Substitutions in a minibinder against the HARE-type domain of RLT1

The starting design is a 78-residue minibinder with three helices, and it has no reliably predicted position on its target, the HTH HARE-type domain of the homeobox-DDT domain protein RLT1 from Arabidopsis thaliana. All structures and binding outcomes here are computed, and none has been checked by experiment.

Target sequence: GTVKFAAFHVLSLEGSKGLTVLELADKIQKSGLRDLTTSKTPEASISVALTRDVKLFERIAPSTYCVRAP

Starting binder sequence: SERAELERVNERLGPFVREAAETERAEAYRSAARRYRRFLRENEDGELSRRMKRLIKRAIRGYERFAEEVAEREARAQ

Predicted starting complex, target first:
Amino acid sequence: GTVKFAAFHVLSLEGSKGLTVLELADKIQKSGLRDLTTSKTPEASISVALTRDVKLFERIAPSTYCVRAP
Amino acid sequence: SERAELERVNERLGPFVREAAETERAEAYRSAARRYRRFLRENEDGELSRRMKRLIKRAIRGYERFAEEVAEREARAQ
């Protein structure tokens, strides 16, 4: 849903360096792309969205993800 | 600089990305992708770095994939 899209947008402009889940949550909230305050565990929601779509996202370090290169 | 490029990209295209995020409709994701493709065409001749063009092309493919996923869900919900 919108969490996955918000994450994709923010990560796509970071390139291969990626972001940690904490950094990603902060940028999504500040950008207004998704209201994360409705979740008790926004970082967990983001992490689940990223790990569910291995075609789109790559884990490159602990808690750190980037958009997977085609 | 890369920061200035990102600011220009976000200024031109951010509203369409925000609309897609707010509506979650397939057409909104397609519109964002079309706007990015237009932006690439308008800037083909020089003001964007090769790295930035590559990042934008990857983003476009992702937005088109999001549009396909949402369209499938819309069809099943109807």

What does A21S/R58H do to the binder, when neither Ala21 in helix 1 nor Arg58 in helix 3 has any dependable contacts?

Prediction: This design is expected to be a slightly weaker binder than the start. Its placement is still uncertain, so contacts cannot explain the difference, and the starting design remains the current lead.

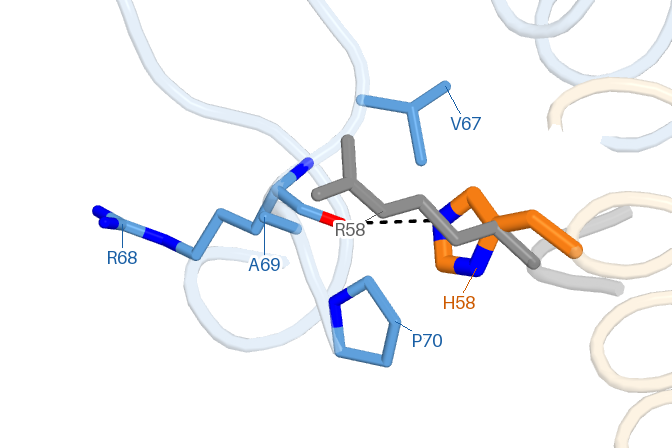
R58H near target Val67, Arg68, Ala69 and Pro70, with the old side chain in gray, the new one in orange and target residues in blue. In every panel, a dashed line is a polar contact in that particular model; the text goes by what most predictions agree on, which may be fewer bonds.

What if A59L enlarges binder Ala59, a helix 3 residue with no defined partner on the target?

Prediction: A stronger binder is expected, and A59L is carried forward. The binder now settles into a definite position, with Leu59 against Phe8 and Ser12 on a target helix. Leucine probably supplies a nonpolar anchor that alanine is too short to provide.

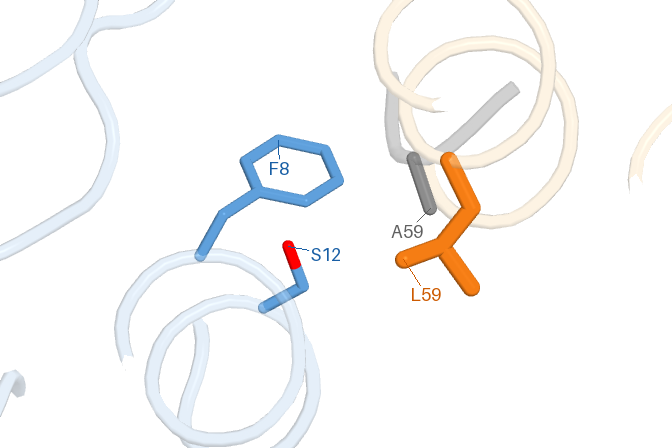
A59L beside target Phe8 and Ser12.

How does N10Y/R18H fare in helix 1, where binder Asn10 grazes target His9 and Leu13, and Arg18 grazes target Ser31, Gly32 and Leu33?

Prediction: The design is expected to be a far weaker binder than the current lead, and it loses its defined position. Rings may fit these margins less well than the original polar side chains, but neither substitution can be singled out.

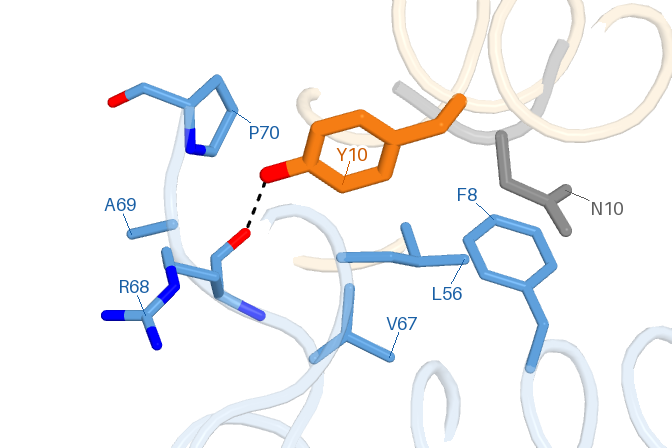
N10Y, with the old binder laid onto the new pose, near target Phe8, Leu56 and Val67 to Pro70.

What comes of Y36H/E47G, given that binder Tyr36 in helix 2 lightly brushes target His9, and binder Glu47, in a loop, has no lasting target contact?

Prediction: This is expected to be a far stronger binder, and it becomes the current lead. Neither new residue holds a contact with the target. Elsewhere, binder Leu55 and Tyr63 come to rest on target Ser12 and His9, respectively, while binder Leu6 and Arg58 leave target Leu13 and Val67. The smaller histidine may make room for Tyr63, or glycine may let the loop reposition helix 3. Their effects cannot be separated.

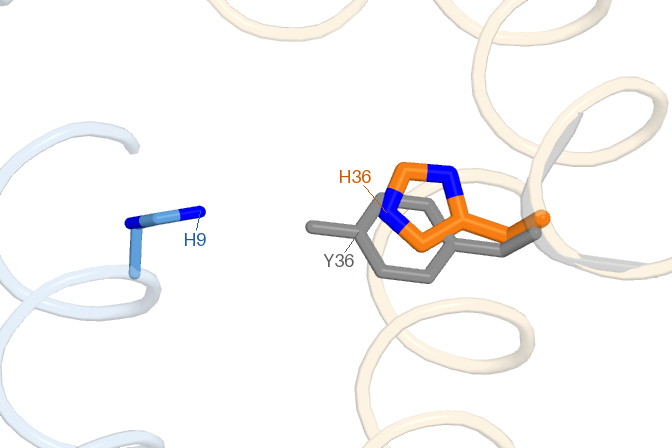
Y36H near target His9.

What happens with R18I/E69Q, when binder Arg18 skims target Leu33, and Glu69 in helix 3 forms a salt bridge with target Lys4 while lying near the like-charged Asp53?

Prediction: A far weaker binder is expected. Gln69 only grazes Lys4, and Ile18 brushes target Ser31 to Leu33. Binder Ala21 and Glu24 lose their hydrogen bonds to target Gly1, although binder Leu6, Ala20 and Glu24 gain some packing. Losing the salt bridge plausibly costs more than relieving the repulsion saves, but R18I may contribute too.

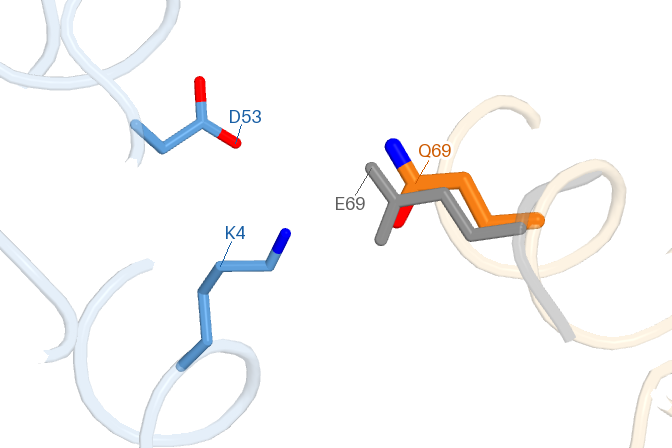
E69Q with target Lys4 and Asp53.

Does it matter if S31R adds a charge at binder Ser31, a helix 2 residue with no regular target contact?

Prediction: Binding is expected to stay about the same, and the current lead stands. Arg31 also finds no partner, which probably explains the tolerance. Binder Leu6 and Arg65 pick up contacts with target Leu13 and Leu56, respectively, while binder Leu55 leaves target Ser12.

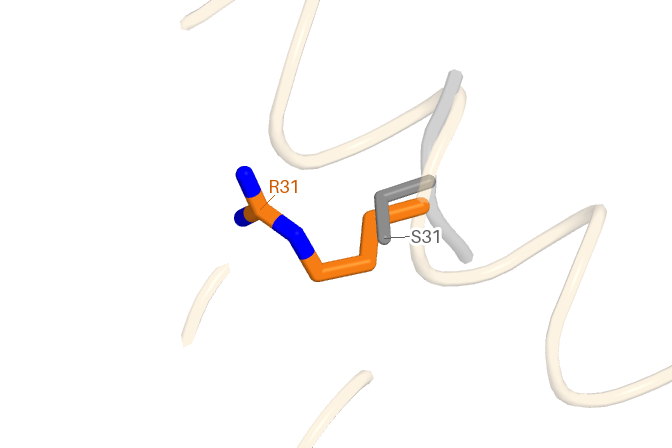
S31R, with no target residue close enough to be drawn.

What follows from F66R in helix 3, where binder Phe66 nestles among target Lys4, Phe5, Phe8 and Leu56?

Prediction: The result is expected to be a far weaker binder. It docks differently, with Arg66 against target Gly32 and close to the like-charged target Arg34. A positive side chain is probably a poor match for the original patch, which is largely nonpolar and bordered by a lysine.

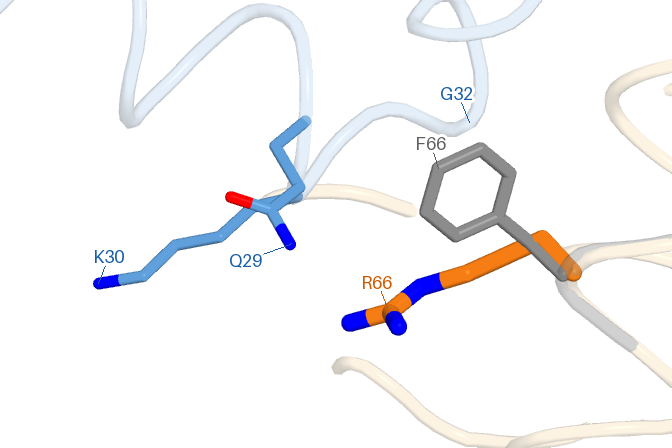
F66R, with the old binder laid onto the new pose, near target Gln29, Lys30 and Gly32.

How does R18A/A21K turn out, given that binder Arg18 just reaches target Leu33, while Ala21 lies against target Phe5 and Leu33 and shares a backbone hydrogen bond with Gly1?

Prediction: This pair is expected to make a far weaker binder, with no dependable placement. Backbone bonding brings the chains close together, so a long, charged lysine may not fit at position 21. The loss of Arg18 could also matter.

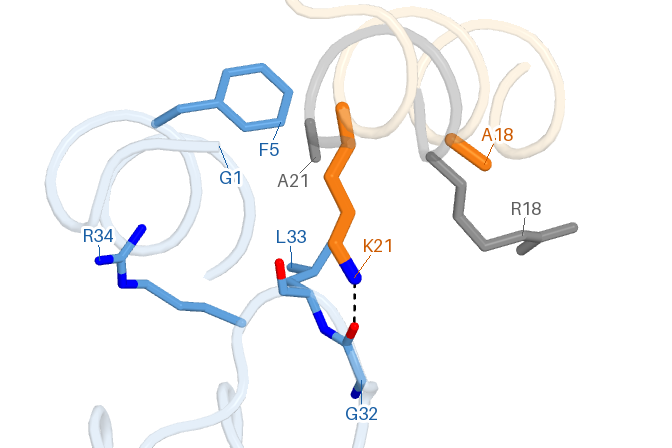
A21K and R18A near target Gly1, Phe5, Gly32, Leu33 and Arg34.

What if F66M puts methionine where binder Phe66 meets target Lys4, Phe5, Phe8 and Leu56?

Prediction: The design is expected to be a far weaker binder, and its position becomes uncertain. Nonpolar character alone seems insufficient in this background. A flexible methionine may not reproduce the fit of a flat ring against the target's two phenylalanines.

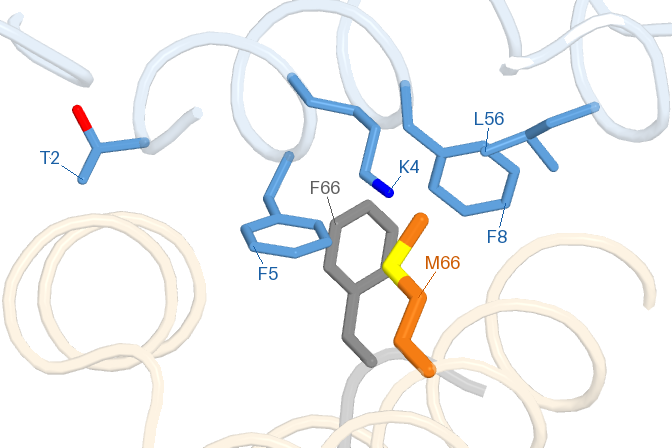
F66M among target Thr2, Lys4, Phe5, Phe8 and Leu56.

What does A21V do by itself, at the point where binder Ala21 meets target Gly1, Phe5 and Leu33?

Prediction: A far weaker binder is expected, and no reliable docking remains. With only one substitution, the cost belongs to position 21. Valine's branched side chain probably crowds the close backbone approach, and it is also less favorable in a helix than alanine.

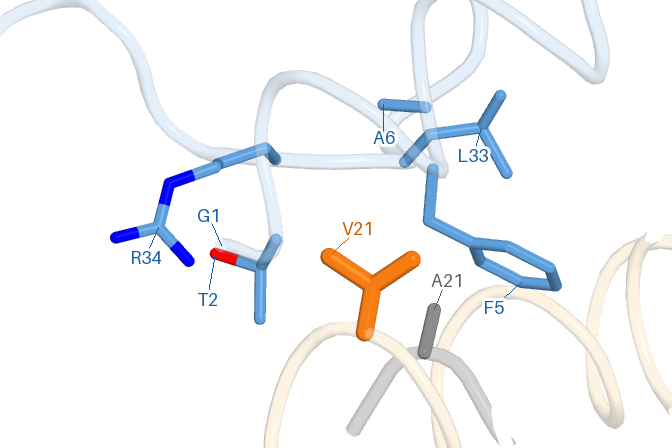
A21V near target Gly1, Thr2, Phe5, Ala6, Leu33 and Arg34.

What happens when R65S shortens binder Arg65, the helix 3 residue that forms a salt bridge with target Asp53?

Prediction: The design is expected to bind about as well as the current lead, which keeps its place. Ser65 has no lasting contact with the target, and binder Ala21 and Glu24 lose their hydrogen bonds to target Gly1. Binder Leu6 and Glu24 gain packing against target Leu13 and Thr2, respectively, while binder Arg3 comes near the like-charged target Lys27. The salt bridge appears dispensable, perhaps because water competes for its charges or because the new packing offsets the loss.

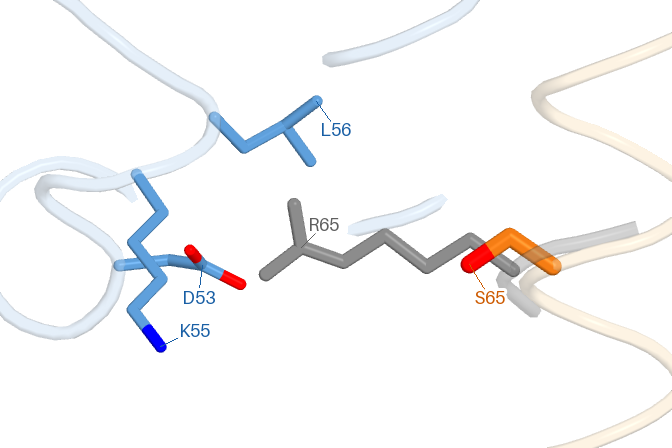
R65S near target Asp53, Lys55 and Leu56.

What is the effect of R18D/E24W, when binder Arg18 brushes target Leu33, and the loop residue Glu24 rests on target Gly1 and hydrogen bonds to its backbone?

Prediction: This design is expected to be a far weaker binder and cannot be placed with confidence. Tryptophan is bulky and cannot accept hydrogen bonds as glutamate does, so it may fit poorly against the start of the target chain. The charge reversal at position 18 may share the blame.

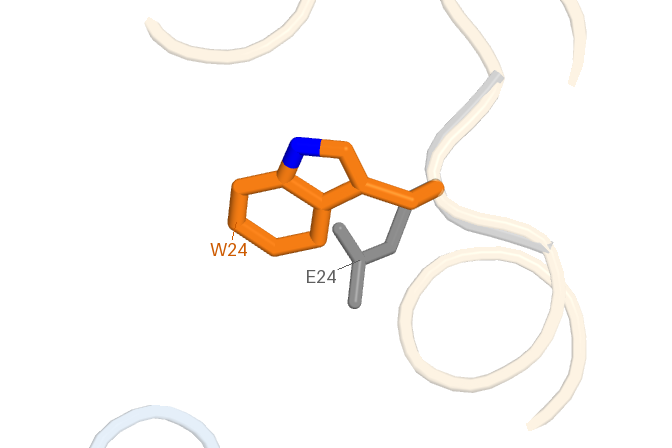
E24W, with the old binder laid onto the new pose and no target residue close enough to be drawn.

How does R18L/A21W fare, where binder Arg18 skims target Leu33 and binder Ala21 sits against target Gly1, Phe5 and Leu33?

Prediction: A far weaker binder is expected, again without a settled position. Tryptophan is probably too large for the space that alanine occupies, in keeping with the valine and lysine designs. Arg18 changes at the same time, so its share of the loss is unknown.

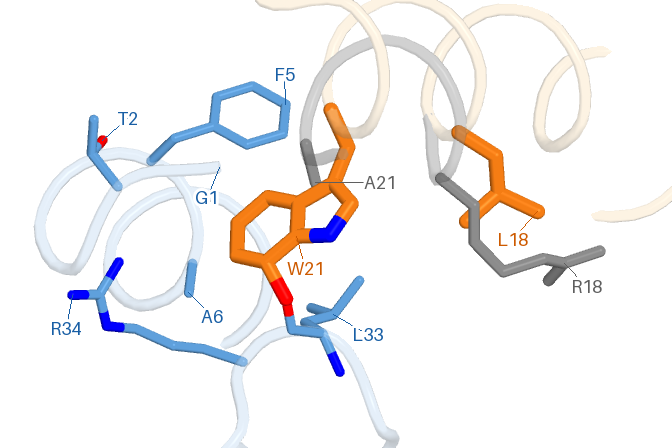
A21W and R18L near target Gly1, Thr2, Phe5, Ala6, Leu33 and Arg34.

What comes of V9L/S31R, when neither binder Val9 in helix 1 nor Ser31 in helix 2 keeps a contact with the target?

Prediction: This is expected to be a stronger binder, and both substitutions pass into the current lead. Leu9 and Arg31 also stay clear of the target, so contacts do not explain the gain. Since S31R alone makes little difference, V9L is the likelier cause, by itself or together with Arg31. Leucine favors a helix more than valine does and may steady the binder's own fold.

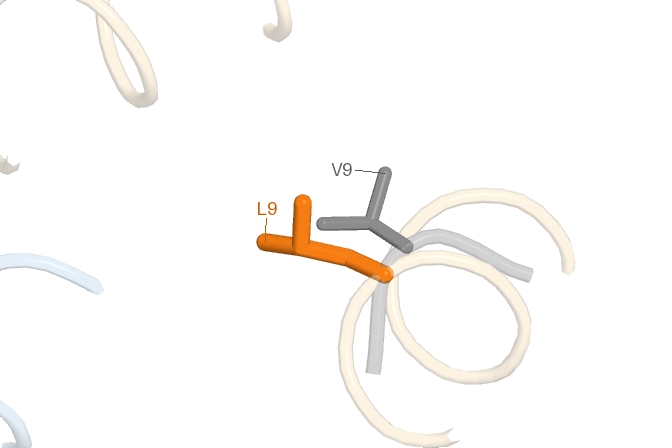
V9L, with no target residue close enough to be drawn.

What if V70A trims binder Val70, a helix 3 residue without a regular partner on the target?

Prediction: A slightly stronger binder is expected, and V70A is carried forward. Ala70 has no lasting target contact either, so any explanation is indirect. Alanine's preference for helices may firm up the stretch that presents binder Phe66 and Glu69.

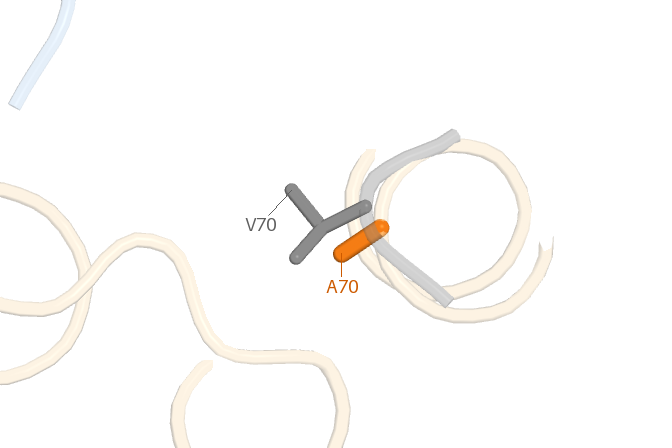
V70A, with no target residue close enough to be drawn.

How does L55W/F66M turn out in helix 3, where binder Leu55 rests on target Ser12 and Leu13, and binder Phe66 on target Lys4, Phe5, Phe8 and Leu56?

Prediction: Binding is expected to be roughly unchanged, and the current lead stays. The binder shifts, with Trp55 reaching target Ser12, Gly15, Ser16, Cys66 and Val67, and Met66 lying against target Phe5, Phe8 and Leu56. Binder Glu2 gains a hydrogen bond to target Ser16, and binder Leu6 meets target Leu13 and Glu14. Meanwhile, binder Val17 leaves target Phe5 and Leu33, and binder Ala21 loses its backbone bond to target Gly1. Because F66M alone is predicted to be very costly, the broader contacts of tryptophan may compensate, although the V9L, S31R and V70A substitutions adopted since then could also help.

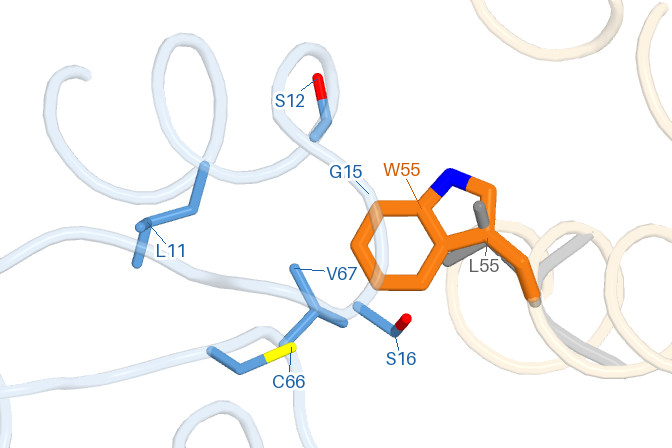
L55W, with the old binder laid onto the new pose, near target Leu11, Ser12, Gly15, Ser16, Cys66 and Val67.

The best design overall carries V9L/S31R/Y36H/E47G/A59L/V70A. It is expected to be a far stronger binder than the starting design, and its interface is predicted with confidence.

Final binder sequence: SERAELERLNERLGPFVREAAETERAEAYRRAARRHRRFLRENEDGGLSRRMKRLIKRLIRGYERFAEEAAEREARAQ

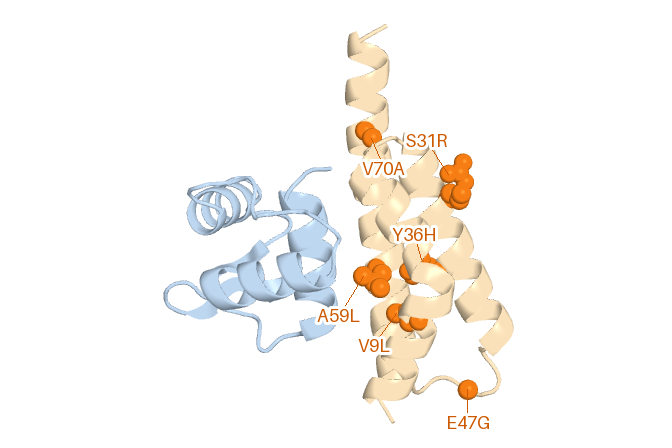
The whole final complex, with the target in pale blue, the binder in pale orange and the side chains that differ from the start as orange spheres.

The predictions favor a binder that covers the target helix running through Phe5, Phe8, His9, Ser12 and Leu13 with nonpolar and aromatic side chains. Binder helix 3 supplies most of them: Leu55 on target Ser12 and Leu13, Leu59 on target Phe8, Tyr63 on both phenylalanines with a hydrogen bond to target His9, and the ring of Phe66 among target Lys4, Phe5, Phe8 and Leu56. A negative charge at binder position 69, paired with target Lys4, also appears useful. Binder Val17, Ala20, Ala21 and Tyr29 close around target Phe5, with a small alanine preferred at position 21, while binder Glu24 hydrogen bonds to the backbone of target Gly1 and Thr2.

The predictions disfavor larger side chains at binder position 21, arginine at position 66, and methionine there without other changes. Every design that replaces binder Arg18 is expected to be far weaker, though each carries a second substitution, whereas the salt bridge from binder Arg65 seems optional. Positions away from the interface deserve attention too, since several predicted gains come from residues that make no steady contact with the target and may instead support the binder's shape.